User: The target is a bacterial arsenate reductase, or possibly one domain of it, and the binder is a nanobody.

Target sequence: MKKAERPSRQTLEELVAKLEDPVEDLVRKDAKFKALGLDAAALVGQPARVVDLLVEHPELLQRPVLVRGDRAIIGRPRERVAPFLR

Starting nanobody: QWQLVESGGGLVQAGGSLRLSCTASGFTLSSRTVGWYRQTAGNEREWVALISINGSTLYADSVKGRFTISRDNAKNTVYLQMNSLKPEDTAVYYCTAPNTGGGTPSGRYWGQGTPVTVSS

Predicted complex (target, then binder):
């Protein structure tokens, strides 16, 4: 069972604080996002809005999210992964 | 040499206020999300607040309504105004910013910390 699929608000806030990418990149802008009628522009530079959205719709969390100590990045494209881990 | 330097910590009575400052040299804070963390001995750092490049803020539940983060880009400085202080706010306070000047994530800058003691 993937308990991380529904992270707490506190967990998401801590992730946002570590994130080195734009905060809005944590939200997947896929078919589910569009079906909910959400506005991607409203999330730009808005950590509180991103956290609120992901608490309500954790399935929209962009994956993979790489966390290493006090740092976090979005692991997309995959070429970002090796430099981050080294 | 790149630095973040915190200041403004000290001893204060419960209910009192302090303003912490975080000043960068060797890089610019205006293009970065800046955060405050705090730490007690033997524990991991606890996130407190952040301010995004466009001025939007986020606060840990334990400090909402009592702490305010702000920035003064002309002074390359971020502040943490701490009001209604409680003994549980006692910690060393650190500021931090990502090292993203080259576009590829490459770590974080951390300050040395400024101790805050809140007496009951």
């Amino acid at each position: 069972m993937k308990k991380a699929e529904r992270p707490s608000r506190q967990t998401l806030e801590e992730l946002v604080a570590k994130l080195e990418d734009p905060v809005e990149d944590l939200v997947r802008k896929d078919a589910k996002f569009k079906a909910l009628g959400l506005d991607a522009a409203a999330l730009v530079g808005q950590p509180a809005r991103v956290v609120d959205l992901l608490v309500e719709h954790p399935e929209l969390l962009q994956r993979p999210v790489l966390v290493r100590g006090d740092r976090a990045i979005i692991g997309r494209p995959r070429e970002r992964v090796a430099p981050f881990l080294r | 040499q790149w630095q973040l330097v915190e200041s403004g910590g000290g001893l204060v009575q419960a209910g009192g206020s302090l303003r912490l400052s975080c000043t960068a040299s060797g890089f610019t804070l205006s293009s970065r999300t800046v955060g405050w963390y705090r730490q007690t001995a033997g524990n991991e750092r606890e996130w407190v607040a952040l301010i995004s490049i466009n001025g939007s803020t986020l606060y840990a539940d334990s400090v909402k309504g009592r702490f305010t983060i702000s920035r003064d880009n002309a002074k390359n400085t971020v502040y943490l105004q701490m009001n209604s202080l409680k003994p549980e706010d006692t910690a060393v306070y650190y500021c931090t910013a990502p090292n993203t000047g080259g576009g590829t994530p490459s770590g974080r800058y951390w300050g040395q910390g400024t101790p805050v003691t809140v007496s009951s």

What site does the nanobody cover?

Expert: Every structure and outcome here is computed, and nothing comes from measurement. Numbering runs sequentially along each chain, without an antibody scheme.

The nanobody's CDR2 and framework W47 lie against target helix residues E13, V16, A17, P47 and A48, with CDR2 also reaching the target loop at G45 and Q46. CDR3 meets a largely charged target patch of K18, E20, D70, R71, I73 and R80. Each candidate is compared with the reference, the best design so far.

User: What do the CDR2 replacements N54H and T57I do?

Expert: They are predicted to weaken binding greatly. Binder N54 hydrogen-bonds to the backbone of target G45, while binder T57 only grazes target A48. The candidate cannot be placed reliably, so its contacts are unknown, and neither replacement can be singled out.

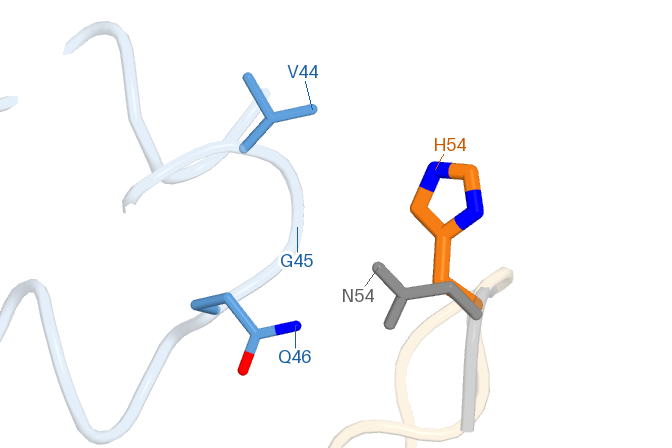
N54H beside target V44, G45 and Q46, with the old side chain gray, the new one orange and target residues blue. Throughout, dashed lines are the polar contacts of just the one model drawn; a bond that most other predictions lack is treated as absent in the text.

User: What about G55D in CDR2?

Expert: It ranks higher and becomes the reference. Neither glycine nor aspartate keeps a contact with the target, but neighboring binder S56 now rests against target Q46. Any benefit may be indirect, through the loop's shape.

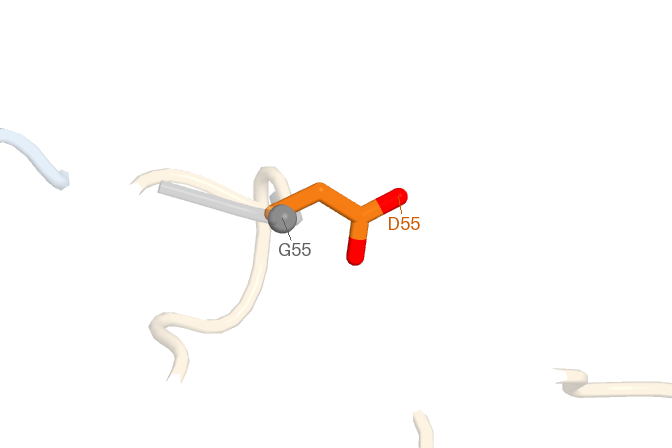
G55D, with no target residue near enough to draw.

User: And S56G next door?

Expert: Predicted binding is essentially unchanged, and the reference stays. Serine's hydrogen bond and packing with target Q46 give way to glancing contact with target G45, Q46 and P47, suggesting that this side chain adds little overall.

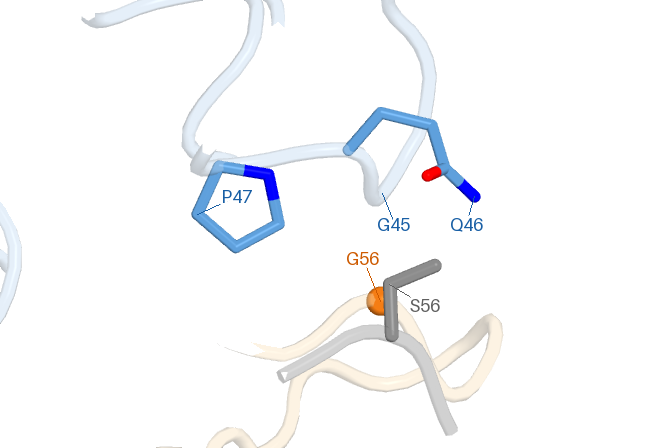
S56G with target G45, Q46 and P47.

User: Suppose S56G is paired with S52G, also in CDR2?

Expert: The pair is predicted to strengthen binding, and both carry forward. Binder position 52 gives up its hydrogen bond to the backbone of target G45 and most of its contact with target P47, while binder G56 bonds to that same glycine, backbone to backbone. Since S56G alone is neutral, S52G appears to matter, by itself or in combination. Removing both side chains may let the backbones settle together.

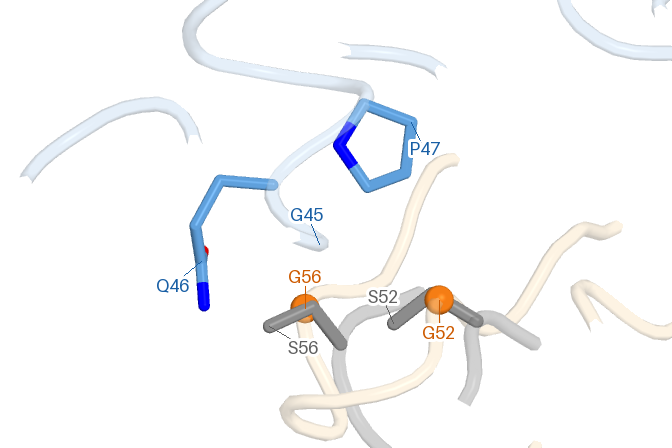
S52G and S56G with target G45, Q46 and P47.

User: How do D55S and G56E fare?

Expert: This candidate ranks far lower. Binder S55 has no lasting contact. Binder E56 trades the backbone bond with target G45 for packing against target Q46, P47 and A48 and hydrogen bonds to the target backbone at A48 and R49. Partly burying a charge may cost more than these contacts repay, though the replacements are not separated.

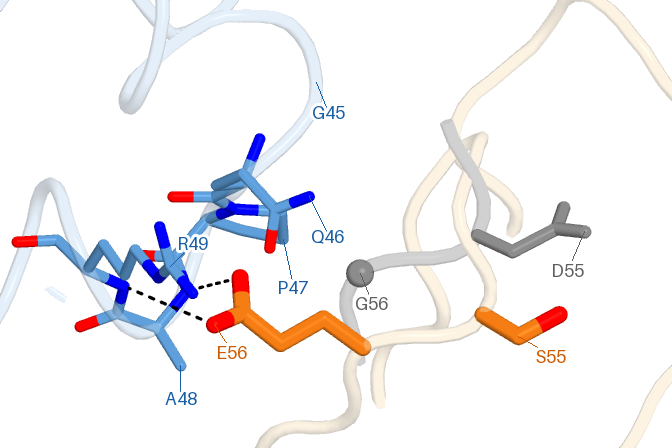
D55S and G56E with target G45 through R49.

User: What happens with G52H?

Expert: Predicted binding weakens sharply. Where glycine only brushes target G45 and P47, histidine presses against both and target V23. Binder L58 gains target V16 and binder K64 forms a salt bridge with target E13, but binder P105 loses target R80. The ring may be shifting the whole nanobody.

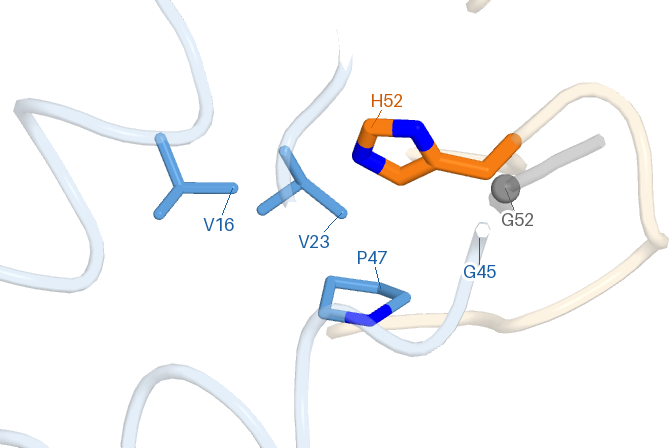
G52H with target V16, V23, G45 and P47.

User: And G107N in CDR3?

Expert: It ranks lower. Both residues merely skim target E20 and R71, so the contacts do not explain the drop.

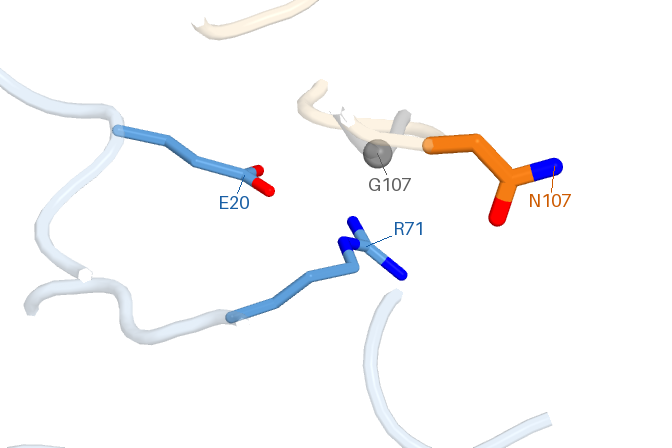
G107N with target E20 and R71.

User: What about L50V with D55N in CDR2?

Expert: Together they are predicted to strengthen binding, giving a new reference. The shorter valine keeps hydrophobic contact with target A17 and P47 but loses V16. Asparagine removes a negative charge and only grazes target G45 and Q46. Elsewhere, binder Y37 gains a hydrogen bond to the backbone of target A17, binder W47 reaches target E14, and binder I53 meets target V44. A smaller side chain may allow closer seating, but the credit belongs to the pair.

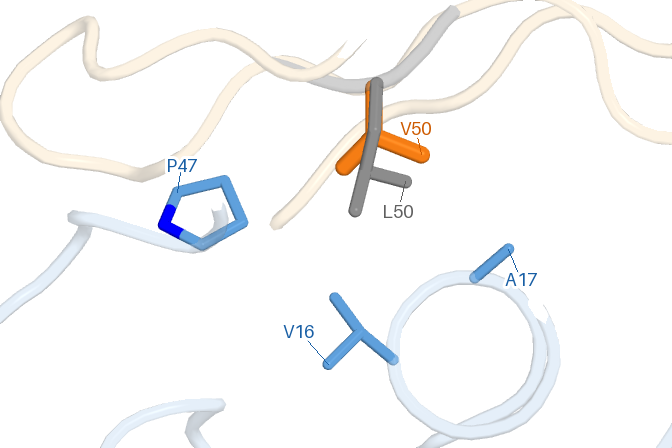
L50V with target V16, A17 and P47.

User: How does G52S with G56Y compare?

Expert: It ranks far lower, with no dependable placement. In the reference, both binder glycines lie by target G45, with G56 bonded to its backbone. Added bulk plausibly obstructs that close approach.

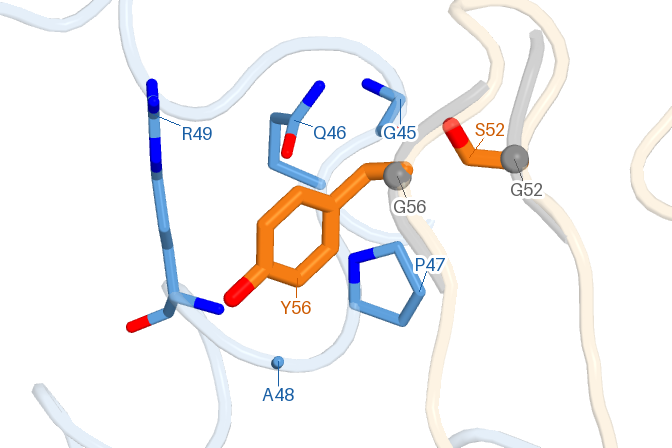
G52S and G56Y laid onto the reference pose, with target G45 through R49.

User: And G52S with L58M, both in CDR2?

Expert: These are predicted to weaken binding greatly. Serine regains its bond to the backbone of target G45, and methionine adds target V16 and V51 to leucine's contacts with target E13, P47 and A48. Binder W110 also bonds to target D70. However, binder I53 leaves target V44, and the backbones of binder N54 and G107 lose their bonds to target Q46 and E20, respectively. The local gains seem to disturb both loops.

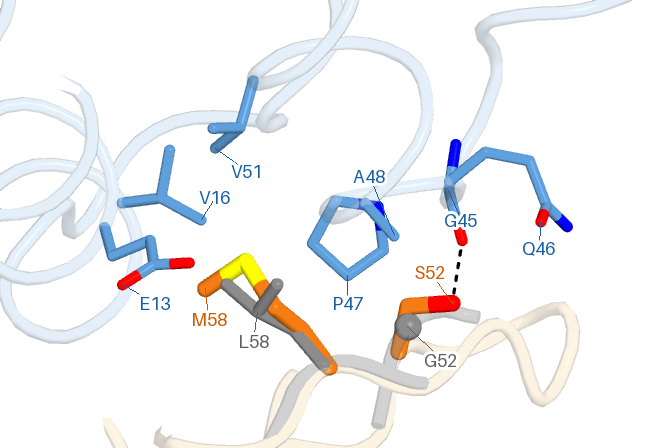
G52S and L58M with target E13, V16, G45 through A48, and V51.

User: What do G56Y and the CDR3 replacement P105L do?

Expert: The candidate falls far down the ranking, and its orientation is unresolved. Binder G56 supplies the backbone bond to target G45, while binder P105 sits against target E20, I73 and R80. Crowding by tyrosine, loss of proline's rigidity, or both could be responsible.

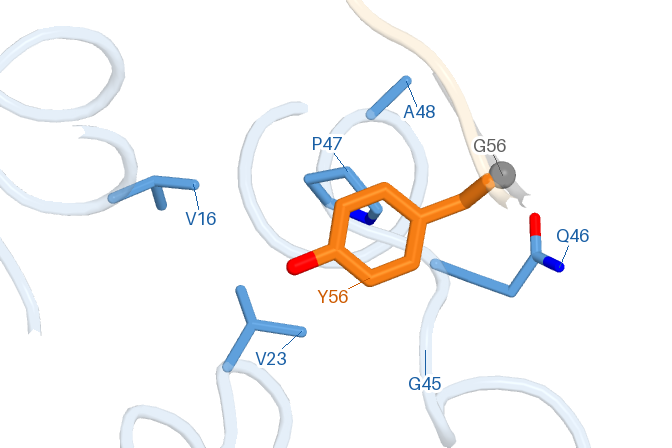
G56Y laid onto the reference pose, with target V16, V23 and G45 through A48.

User: What about G56Q alone?

Expert: It is predicted to weaken binding substantially. Glutamine hydrogen-bonds to target Q46 and the target backbone at A48 and R49, but glycine's bond to target G45 disappears. Binder N54 also loses its packing with target V44 and its bond to Q46. Glutamine is neutral, so size or backbone geometry probably matters more here than charge.

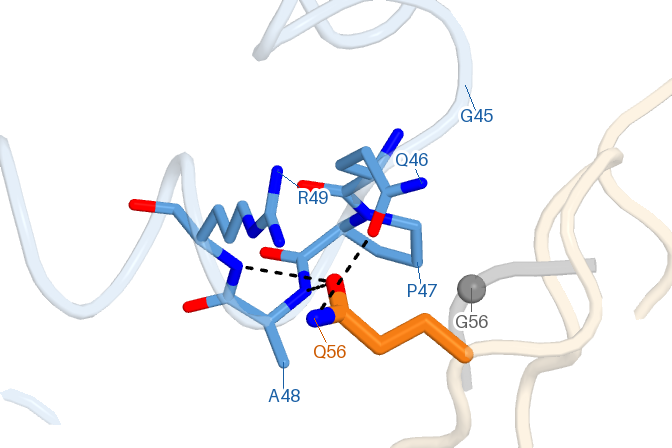
G56Q with target G45 through R49.

User: How do S106D and R108A fare in CDR3?

Expert: They rank far lower, and no trustworthy arrangement emerges. Binder S106 hardly meets the target, whereas binder R108 hydrogen-bonds to the backbone of target K18 and L19 and lies against E20. Alanine cannot make those bonds, and aspartate might repel target E20, but their effects cannot be separated.

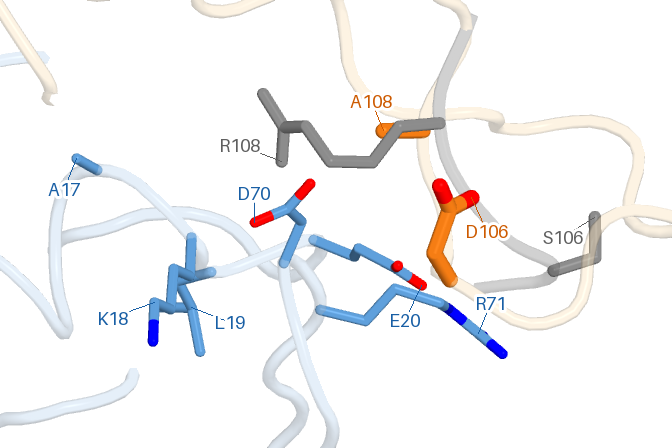
S106D and R108A laid onto the reference pose, with target A17 through E20, D70 and R71.

User: What does N54G do in CDR2?

Expert: Predicted binding becomes much weaker. Glycine keeps the bond from its own backbone to target Q46, but loses asparagine's packing with target V44 and hydrogen bond to that residue's backbone. Binder I53 loses target V44 too, suggesting that the amide side chain secures this edge of the interface.

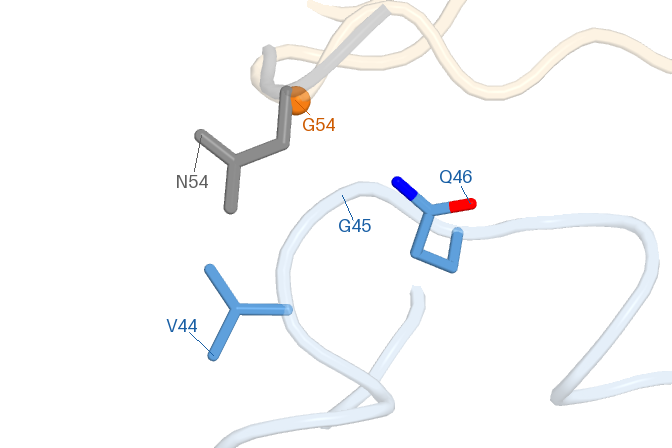
N54G with target V44, G45 and Q46.

User: And N54G together with R108M?

Expert: This ranks far below the reference. Binder position 54 again loses target V44. Methionine still lies against target E20 but cannot reproduce arginine's bonds to the target backbone. New backbone bonds from binder G103 to target R80 and binder S106 to target E20 apparently do not compensate. Since N54G alone already ranks far lower, methionine's share is unclear.

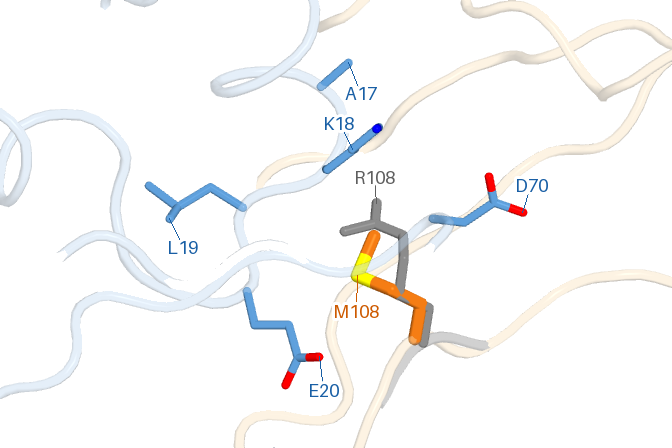
R108M with target A17 through E20 and D70.

User: What about G107F with R108Y?

Expert: The pair is predicted to weaken binding greatly and yields no reliable complex. In the reference, binder G107 bonds through its backbone to target E20, beside binder R108's bonds to target K18 and L19. Adjacent aromatic rings may be hard to accommodate there.

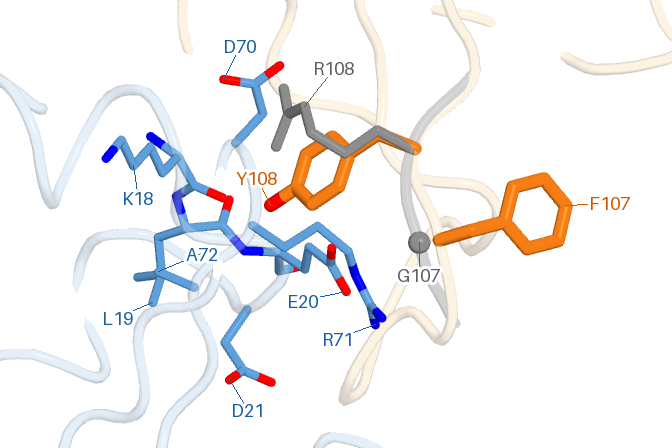
G107F and R108Y laid onto the reference pose, with target K18 through D21 and D70 through A72.

User: How does P98W in CDR3 compare?

Expert: It ranks much lower. Tryptophan retains proline's contact with target E20 and adds packing and a hydrogen bond at target L19. Despite further gains elsewhere, binder V50, I53 and P105 lose target P47, V44 and E20, respectively. The large ring may displace both loops.

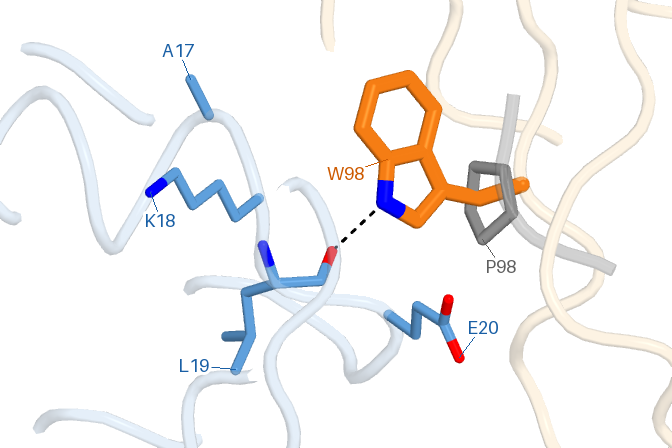
P98W with target A17 through E20.

User: And R108Y alone?

Expert: It is predicted to weaken binding sharply. Tyrosine keeps the bonds to the backbone of target K18 and L19 and the contact with E20, and adds packing against target K18 and R71. These contacts do not account for the result. One possibility is that arginine's positive charge matters near acidic target E20 and D70.

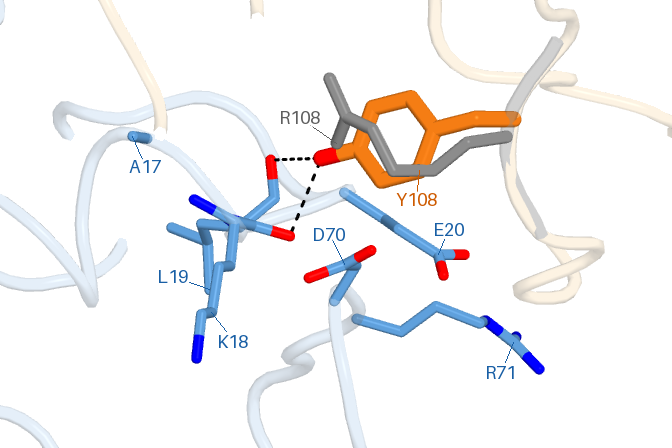
R108Y with target A17 through E20, D70 and R71.

User: Which design ranks highest overall?

Expert: The reference carrying L50V, S52G, G55N and S56G, with position 55 reached by way of aspartate. It ranks far above the start, and its interface is predicted with confidence.

Final nanobody: QWQLVESGGGLVQAGGSLRLSCTASGFTLSSRTVGWYRQTAGNEREWVAVIGINNGTLYADSVKGRFTISRDNAKNTVYLQMNSLKPEDTAVYYCTAPNTGGGTPSGRYWGQGTPVTVSS

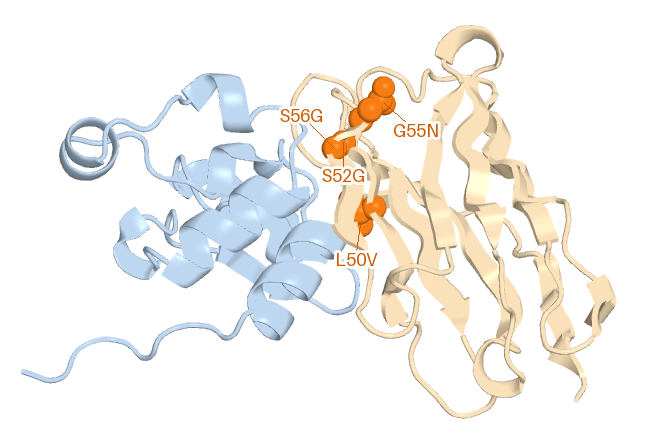
The final complex, with the target pale blue, the binder pale orange and side chains that differ from the start as orange spheres.

User: What does this target want from a binder?

Expert: The predictions favor a compact CDR2 against the target stretch from V44 to A48. On the binder, that means glycines at 52 and 56 for a close backbone approach, asparagine at 54 for hydrogen bonding, and moderately sized hydrophobic residues at V50, I53 and L58. Framework aromatics Y37 and W47 support this against the target helix bearing A17.

In CDR3, they favor prolines at 98 and 105 and glycine at 107 around target E20, plus a positively charged hydrogen-bond donor, R108, facing the backbone of target K18 and L19. Binder W110 adds packing against target D70.

They disfavor bulk at binder positions 52, 56 and 98, removing the N54 side chain, and replacing G107 or R108. Extra contacts from a larger residue are a poor guide here, because they often accompany losses elsewhere in the modelled interface.